Researcher: A lone cysteine sits among leucines and arginines on the helical face of this site. The target is baculoviral IAP repeat-containing protein 5-like from Pollicipes pollicipes, possibly just one domain of it, and the binder is a 63-residue minibinder.

The target sequence is MELDMNRVESRIKSYKWWPIEDEPGCVCTIKKMAESGFFHCGGDDEPDLTRCFVCFKEMEGWEAEDNPMGARYHTKKCAFAKLGKPASELTKAEIVKLINFQQTERLRMLCEQRAAEF

The starting binder is NLGLRFAEAISNAAKKFNDDDDSEEKQKEYIREYFDEDDDEIIKEYMKGFKKQIRLYRKLIKR

Backbone model:
């Protein structure tokens, strides 16, 4: 399911419930959240939990005035945050760079999870 | 979809290559064939993460 989140349309569709968007002056609209790399992964216990499709950092506690493009909402080395532009503006080489970063991070997280279990 | 193909490419490469077969030319040819890519600059970008990901994958499946 995270592989589908490489598409901005899929990230938009993940937002089944986002009442923050109705607040006056909202910056972190569904569209802006998705363009910034975040998809909705929250359940009943964490209804505004989101995750970056590239660095996998989880963020919650969003307020209407928050700008999700901010680098602080991603890990320090996040390749998407470092490019600083929408997915629609990426060259093929930049897309491959993102996928390389994403795949490396996924493998590192899996290795760390396995080590913690033993 | 591209992410899935990339993950498959790494798992297959980990089985196909060993330490003696990890020359850049063999890896480039594998990438050309697997991704149907003929632009050398794009192949170069794929190559930047290739060895590290194979090493991590082997670590993941090792008992």
């Amino acid at each position: 399911m995270e592989l589908d989140m490489n598409r901005v349309e899929s990230r938009i569709k993940s937002y089944k419930w986002w009442p923050i968007e109705d607040e006056p002056g909202c910056v972190c609209t569904i569209k802006k959240m998705a363009e910034s790399g975040f998809f909705h992964c929250g359940g009943d216990d964490e209804p505004d939990l989101t995750r970056c499709f590239v660095c996998f950092k989880e963020m919650e506690g969003w307020e209407a005035e928050d700008n999700p493009m901010g680098a602080r909402y991603h890990t320090k080395k996040c390749a998407f945050a470092k490019l600083g532009k929408p997915a629609s503006e990426l060259t093929k080489a930049e897309i491959v760079k993102l996928i390389n970063f994403q795949q490396t991070e996924r493998l590192r997280m899996l290795c760390e999870q396995r080590a913690a279990e033993f | 979809n591209l992410g899935l193909r990339f993950a498959e490419a790494i798992s297959n490469a980990a089985k196909k290559f060993n330490d003696d077969d990890d020359s850049e030319e063999k890896q480039k040819e594998y990438i050309r064939e697997y991704f149907d890519e003929d632009d050398d600059e794009i192949i170069k970008e794929y190559m930047k993460g290739f060895k590290k990901q194979i090493r991590l994958y082997r670590k993941l499946i090792k008992r």

Modeller: Every structure and binding outcome here is a computer prediction, not a measurement. The binder lays helices 1 and 3 against a target surface running from Lys92 to Arg114. Each variant is compared with its parent, the best design so far.

Researcher: Does Leu4Val+Phe6Val+Tyr46Asn tend to improve or spoil binding?

Modeller: It is predicted to spoil it badly. In the parent, binder Phe6 rests against target Ile99, Asn100 and Gln103, and binder Tyr46 covers target Val96, while Leu4 has no lasting contact. The variant has no reliable bound structure. Shrinking both aromatics may strip away too much packing, but their effects can't be separated.

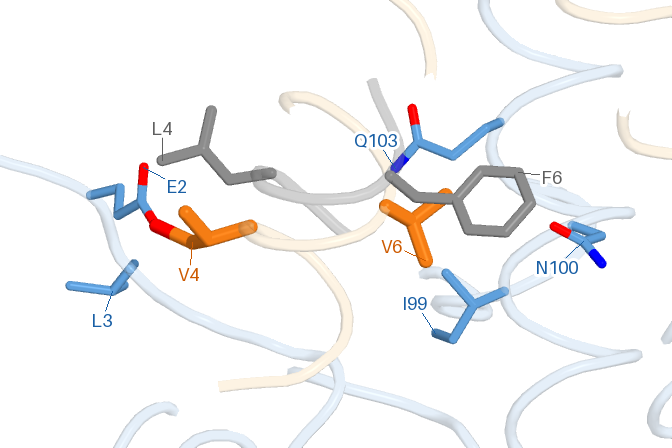
Phe6Val and Leu4Val near target Ile99, Asn100 and Gln103, with old side chains gray, new ones orange and target residues blue. Throughout, dashed lines are the polar contacts of just the one model drawn; the text goes by what most predictions agree on, which may be fewer bonds.

Researcher: True or false: Gly3Tyr+Ala7Ser strengthens binding.

Modeller: False; predicted binding is essentially unchanged. On helix 1, the new tyrosine reaches target Gln102, and the serine only grazes target Gln103, as the alanine does. There seems to be room for bulk at position 3, without evident benefit.

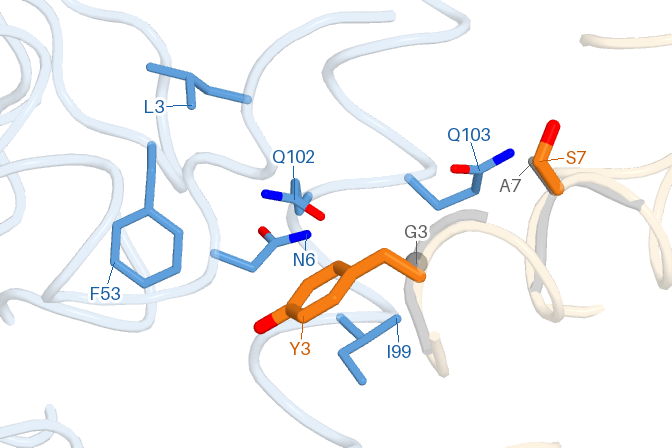
Gly3Tyr and Ala7Ser near target Ile99, Gln102 and Gln103.

Researcher: Suppose someone swaps in Glu45Gln+Lys52His. Is that an upgrade?

Modeller: No, more of a wash in the predictions. On helix 3, Gln45 keeps the contacts with target Val96 and Asn100, trading Lys97 for Ala93. Binder Lys52 sits near target Arg108, positive beside positive, whereas histidine hydrogen-bonds to it. That looks favorable, yet the pair brings no net gain.

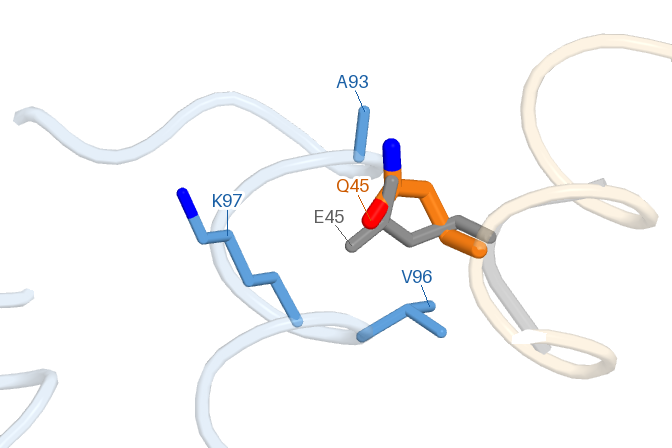
Glu45Gln beside target Ala93, Val96 and Lys97.

Researcher: Does Gln53Gly+Tyr57Arg undermine what the parent does well?

Modeller: No, it is predicted to keep pace. That is surprising, since binder Gln53 hydrogen-bonds to target Asn100 and Thr104, and both original residues lie against target Leu107. The replacements hardly reach the target. Binder Leu56 picks up Thr104 and Lys52 no longer sits close to target Arg108, which may compensate.

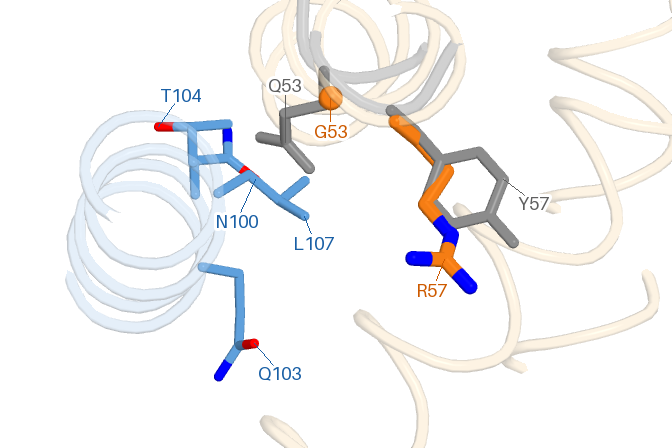
Gln53Gly and Tyr57Arg near target Asn100, Thr104 and Leu107.

Researcher: Give a verdict on Gly3Ala+Ile42Leu: tighter, looser or the same?

Modeller: The same, as modelled. Binder Ala3 adds a small contact with target Ile99. On helix 3, Leu42 meets target Lys92 and Ala93 just as isoleucine does, so either greasy shape seems to fit.

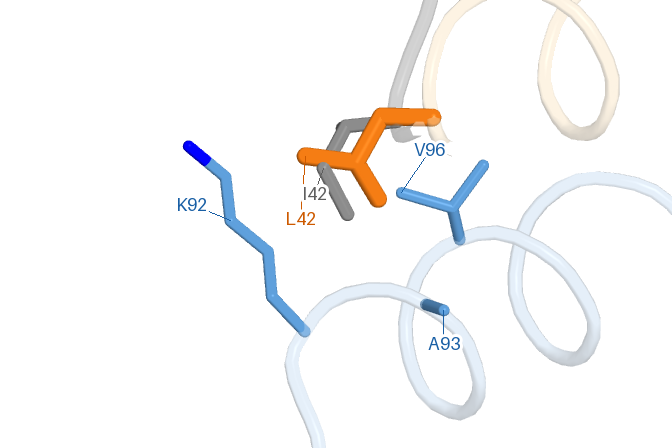
Ile42Leu beside target Lys92, Ala93 and Val96.

Researcher: Does Tyr46Ile+Leu60Ala+Lys62Val tend to help or harm binding?

Modeller: It seems to do neither in the predictions. Binder Ile46 still covers target Val96, so a ring appears optional. Near the end of helix 3, Ala60 retains leucine's contacts with target Leu110 and Cys111 and its backbone hydrogen bond to Arg114. Position 62 stays off the interface.

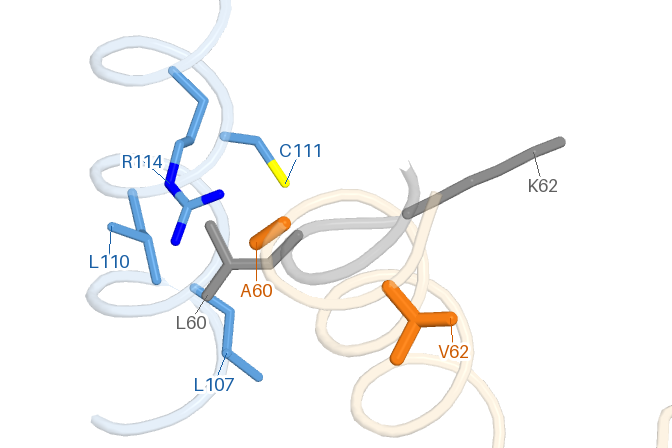
Leu60Ala and Lys62Val near target Leu110, Cys111 and Arg114.

Researcher: True or false: Asn1Thr+Ile61Val tightens binding.

Modeller: False; computed binding stays about level. The binder's first residue has no lasting target contact either way, and position 61 only brushes target Arg114 before and after.

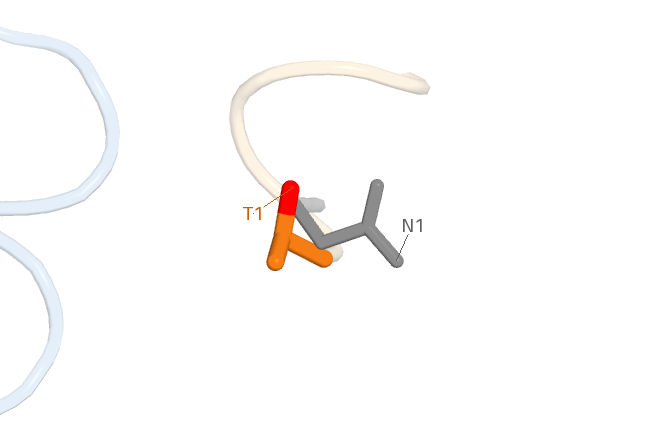
Asn1Thr, with no target residue close enough to be drawn.

Researcher: Would Lys52Gly+Leu56Val+Lys62Glu be an upgrade?

Modeller: No, a predicted downgrade. Binder Gly52 removes the like charge beside target Arg108 but offers nothing instead, and Glu62 stays clear of the target. The shorter Val56 keeps target Leu107 and loses Arg108. Binder Gln53 and Lys59 also lose their packing against target Thr104 and Cys111. Thinner packing, perhaps with a helix loosened by glycine, could explain it.

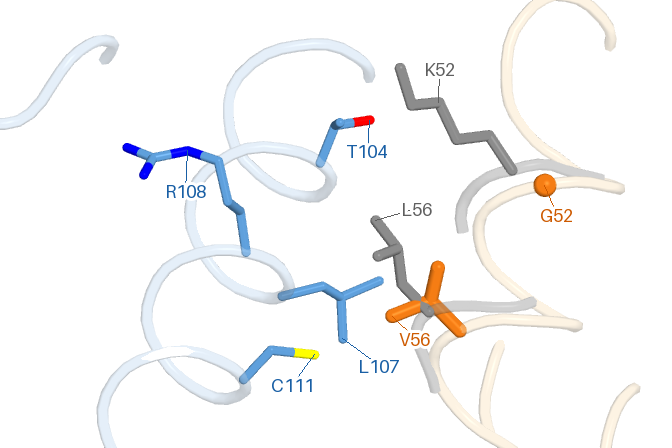
Leu56Val and Lys52Gly near target Leu107, Arg108 and Cys111.

Researcher: Does Phe6Met+Lys52Glu undermine the parent's strengths?

Modeller: No, it is predicted to build on them, and this variant becomes the parent. Binder Glu52 turns the repulsion with target Arg108 into a salt bridge. Met6 keeps target Ile99 but gives up phenylalanine's contacts with Asn100 and Gln103, and binder Tyr57 eases off target Leu107. The charge reversal is the likelier cause, though it isn't isolated.

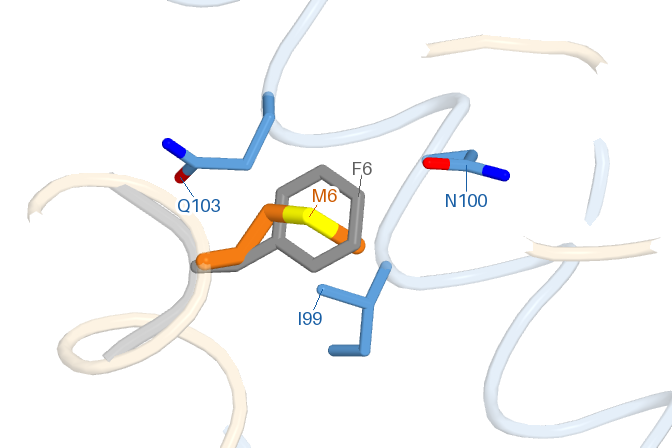
Phe6Met beside target Ile99, Asn100 and Gln103.

Researcher: Your verdict on Tyr46Trp+Gln53Leu: tighter, looser or the same?

Modeller: Looser, by prediction. Binder Trp46 reaches target Ile99 as well as Val96, but Leu53 loses the hydrogen bonds to target Asn100 and the contact with Leu107. Glycine at 53 is tolerated without those bonds, so their loss is an incomplete explanation. Leucine may suit its polar neighbors poorly, or tryptophan may be too bulky.

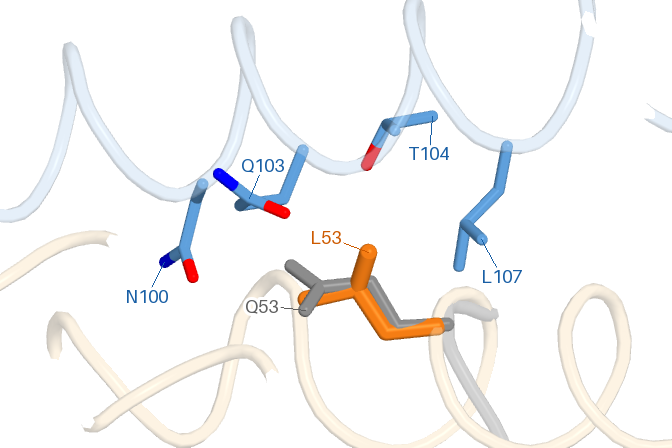
Gln53Leu among target Asn100, Gln103, Thr104 and Leu107.

Researcher: Is Ile42Trp+Glu52Pro+Leu60Phe likely to improve or spoil binding?

Modeller: It is expected to spoil it. Binder Pro52 gives up the salt bridge to target Arg108 and may distort helix 3. Trp42 shifts from target Ala93 to Val96 while keeping Lys92, and Phe60 keeps target Leu110 and Arg114 but loses Cys111. Any of these could contribute.

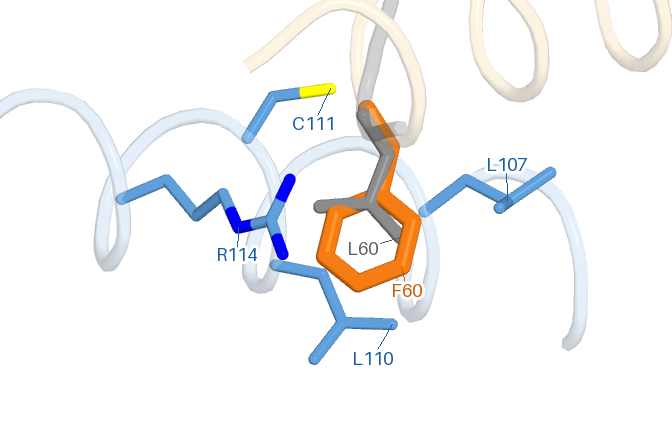
Leu60Phe near target Leu110, Cys111 and Arg114.

Researcher: True or false: Met6Phe+Ser11Ala+Glu52Lys strengthens binding.

Modeller: False; predicted binding gets weaker. This restores the starting binder apart from position 11, which makes no lasting target contact. Phe6 regains target Asn100 and Gln103, while Lys52 touches target Thr104 and again puts a positive charge beside Arg108. That supports keeping Met6 and Glu52, without separating them.

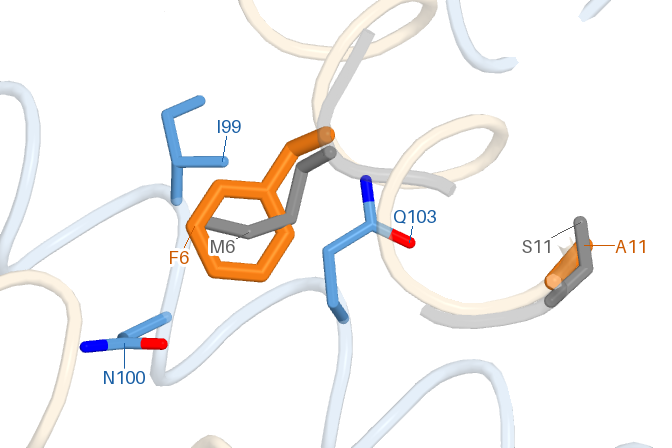
Met6Phe and Ser11Ala, with target Ile99, Asn100 and Gln103.

Researcher: Suppose someone swaps in Met6Ile+Tyr46Gly+Leu56Ile. Is that an upgrade?

Modeller: No, a large predicted downgrade. In the parent, these residues cover target Ile99, Val96 and the Leu107 and Arg108 pair, respectively. The variant yields no dependable bound structure. Glycine has no side chain to offer Val96, and isoleucine, branched near the backbone, suits helices less well than methionine or leucine, so several losses may add up.

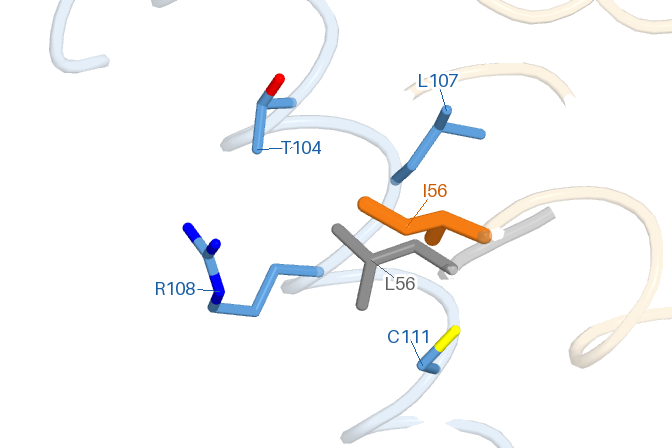
Leu56Ile near target Thr104, Leu107, Arg108 and Cys111.

Researcher: Does Glu37Asp+Tyr46Phe+Leu60Glu undermine what the parent does well?

Modeller: Yes, severely, in the predictions. In the binder's loop, Asp37 keeps the salt bridge to target Lys92, and Phe46 still covers target Val96. Glu60 gains a salt bridge to target Arg114 but abandons Leu110 and Cys111. Since alanine keeps those contacts and is tolerated, I suspect the charge beside this nonpolar patch.

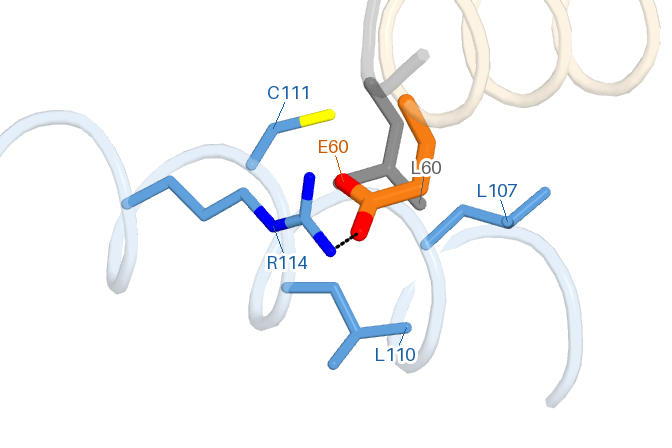
Leu60Glu near target Leu110, Cys111 and Arg114.

Researcher: Give a verdict on Gly3Ala+Ala7Arg+Arg63Gln: tighter, looser or the same?

Modeller: Tighter, as modelled, so this becomes the parent. Where alanine only grazes target Gln103, binder Arg7 forms a salt bridge with target Glu2 and lies against Leu3, Gln103 and Arg106, despite sharing Arg106's charge. Binder Ala3 settles against target Leu3 and Ile99. At the binder's tail, Gln63 replaces a like charge near target Arg114 with a packing contact. Gly3Ala brings no gain alongside Ile42Leu, so the other substitutions may matter more.

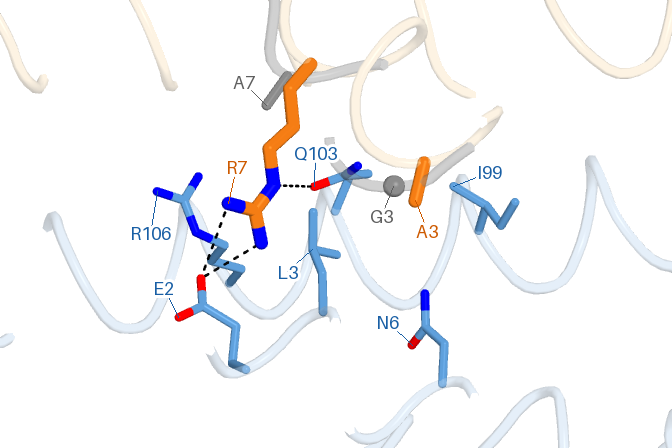
Ala7Arg and Gly3Ala near target Glu2, Leu3, Ile99, Gln103 and Arg106.

Researcher: Does Leu2Phe+Glu37Asp+Tyr57Glu tend to improve or spoil binding?

Modeller: It tends to spoil predicted binding. Binder Phe2 extends from target Ile99 onto Ile95 and Val96, Asp37 still pairs with target Lys92, and position 57 only skims target Leu107 either way. These contacts don't explain the decline.

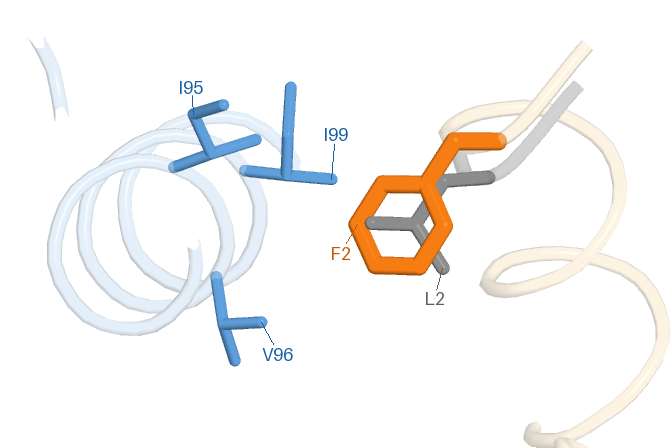
Leu2Phe beside target Ile95, Val96 and Ile99.

Researcher: True or false: Leu2Ile+Ile42Glu+Lys59Met strengthens binding.

Modeller: False; computed binding weakens. Binder Ile2 loses target Ile99 and only brushes Ile95. Glu42 draws back from target Lys92 and Ala93, forming no salt bridge, and Met59 nearly loses target Cys111. Binder Met6 and Leu56 gain contacts with target Val96 and Cys111, apparently too little to compensate.

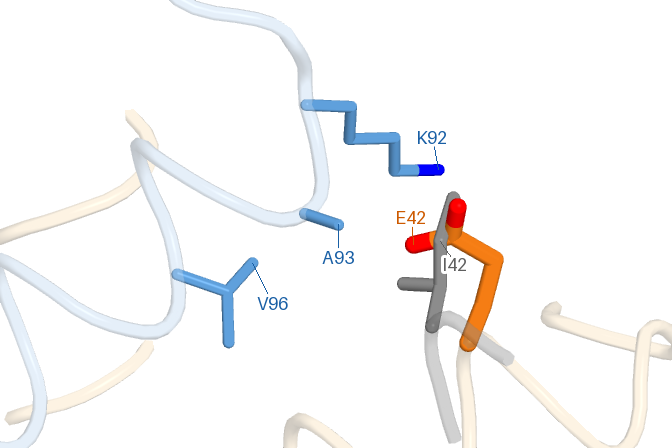
Ile42Glu near target Lys92, Ala93 and Val96.

Researcher: Which design comes out best overall?

Modeller: The one carrying Gly3Ala+Phe6Met+Ala7Arg+Lys52Glu+Arg63Gln. It is predicted to bind far better than the starting binder, and its interface is modelled with confidence.

Its sequence is NLALRMREAISNAAKKFNDDDDSEEKQKEYIREYFDEDDDEIIKEYMKGFKEQIRLYRKLIKQ

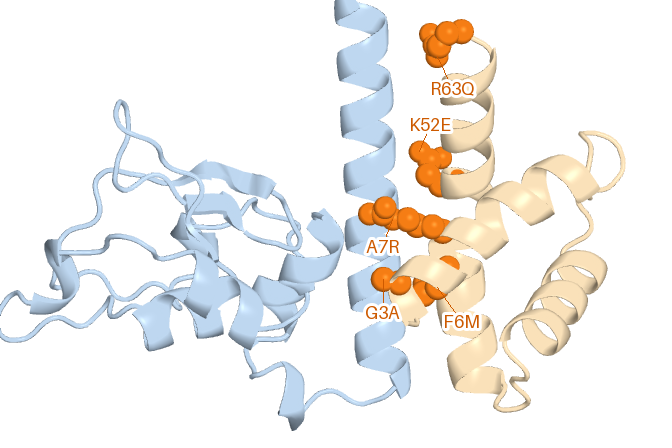
The final complex, with the target pale blue, the binder pale orange and side chains that differ from the start as orange spheres.

Researcher: What does this target want from a binder?

Modeller: The predictions favor nonpolar packing along its helical face, with matched charges alongside. Binder Leu2, Ala3 and Met6 gather around target Ile99. Isoleucine or leucine at 42 meets target Lys92 and Ala93, tyrosine or isoleucine at 46 covers Val96, and Leu56 lies against Leu107 and Arg108. Leucine or alanine at 60 suits target Leu110 and Cys111, which binder Lys59 also touches. Binder Gln53 hydrogen-bonds to target Asn100 and Thr104, though it appears replaceable.

For charge, the predictions favor binder Glu37 opposite target Lys92, Glu52 opposite Arg108, Arg7 reaching Glu2, and neutral Gln63 beside Arg114.

They disfavor variants with glycine or asparagine at 46, valine or isoleucine at 6 or 56, proline at 52, or glutamate at 42 or 60. Those substitutions all come with others, so the individual lessons remain inferences. Extra bulk is no sure gain, and a new salt bridge seems a poor trade when it costs nonpolar packing.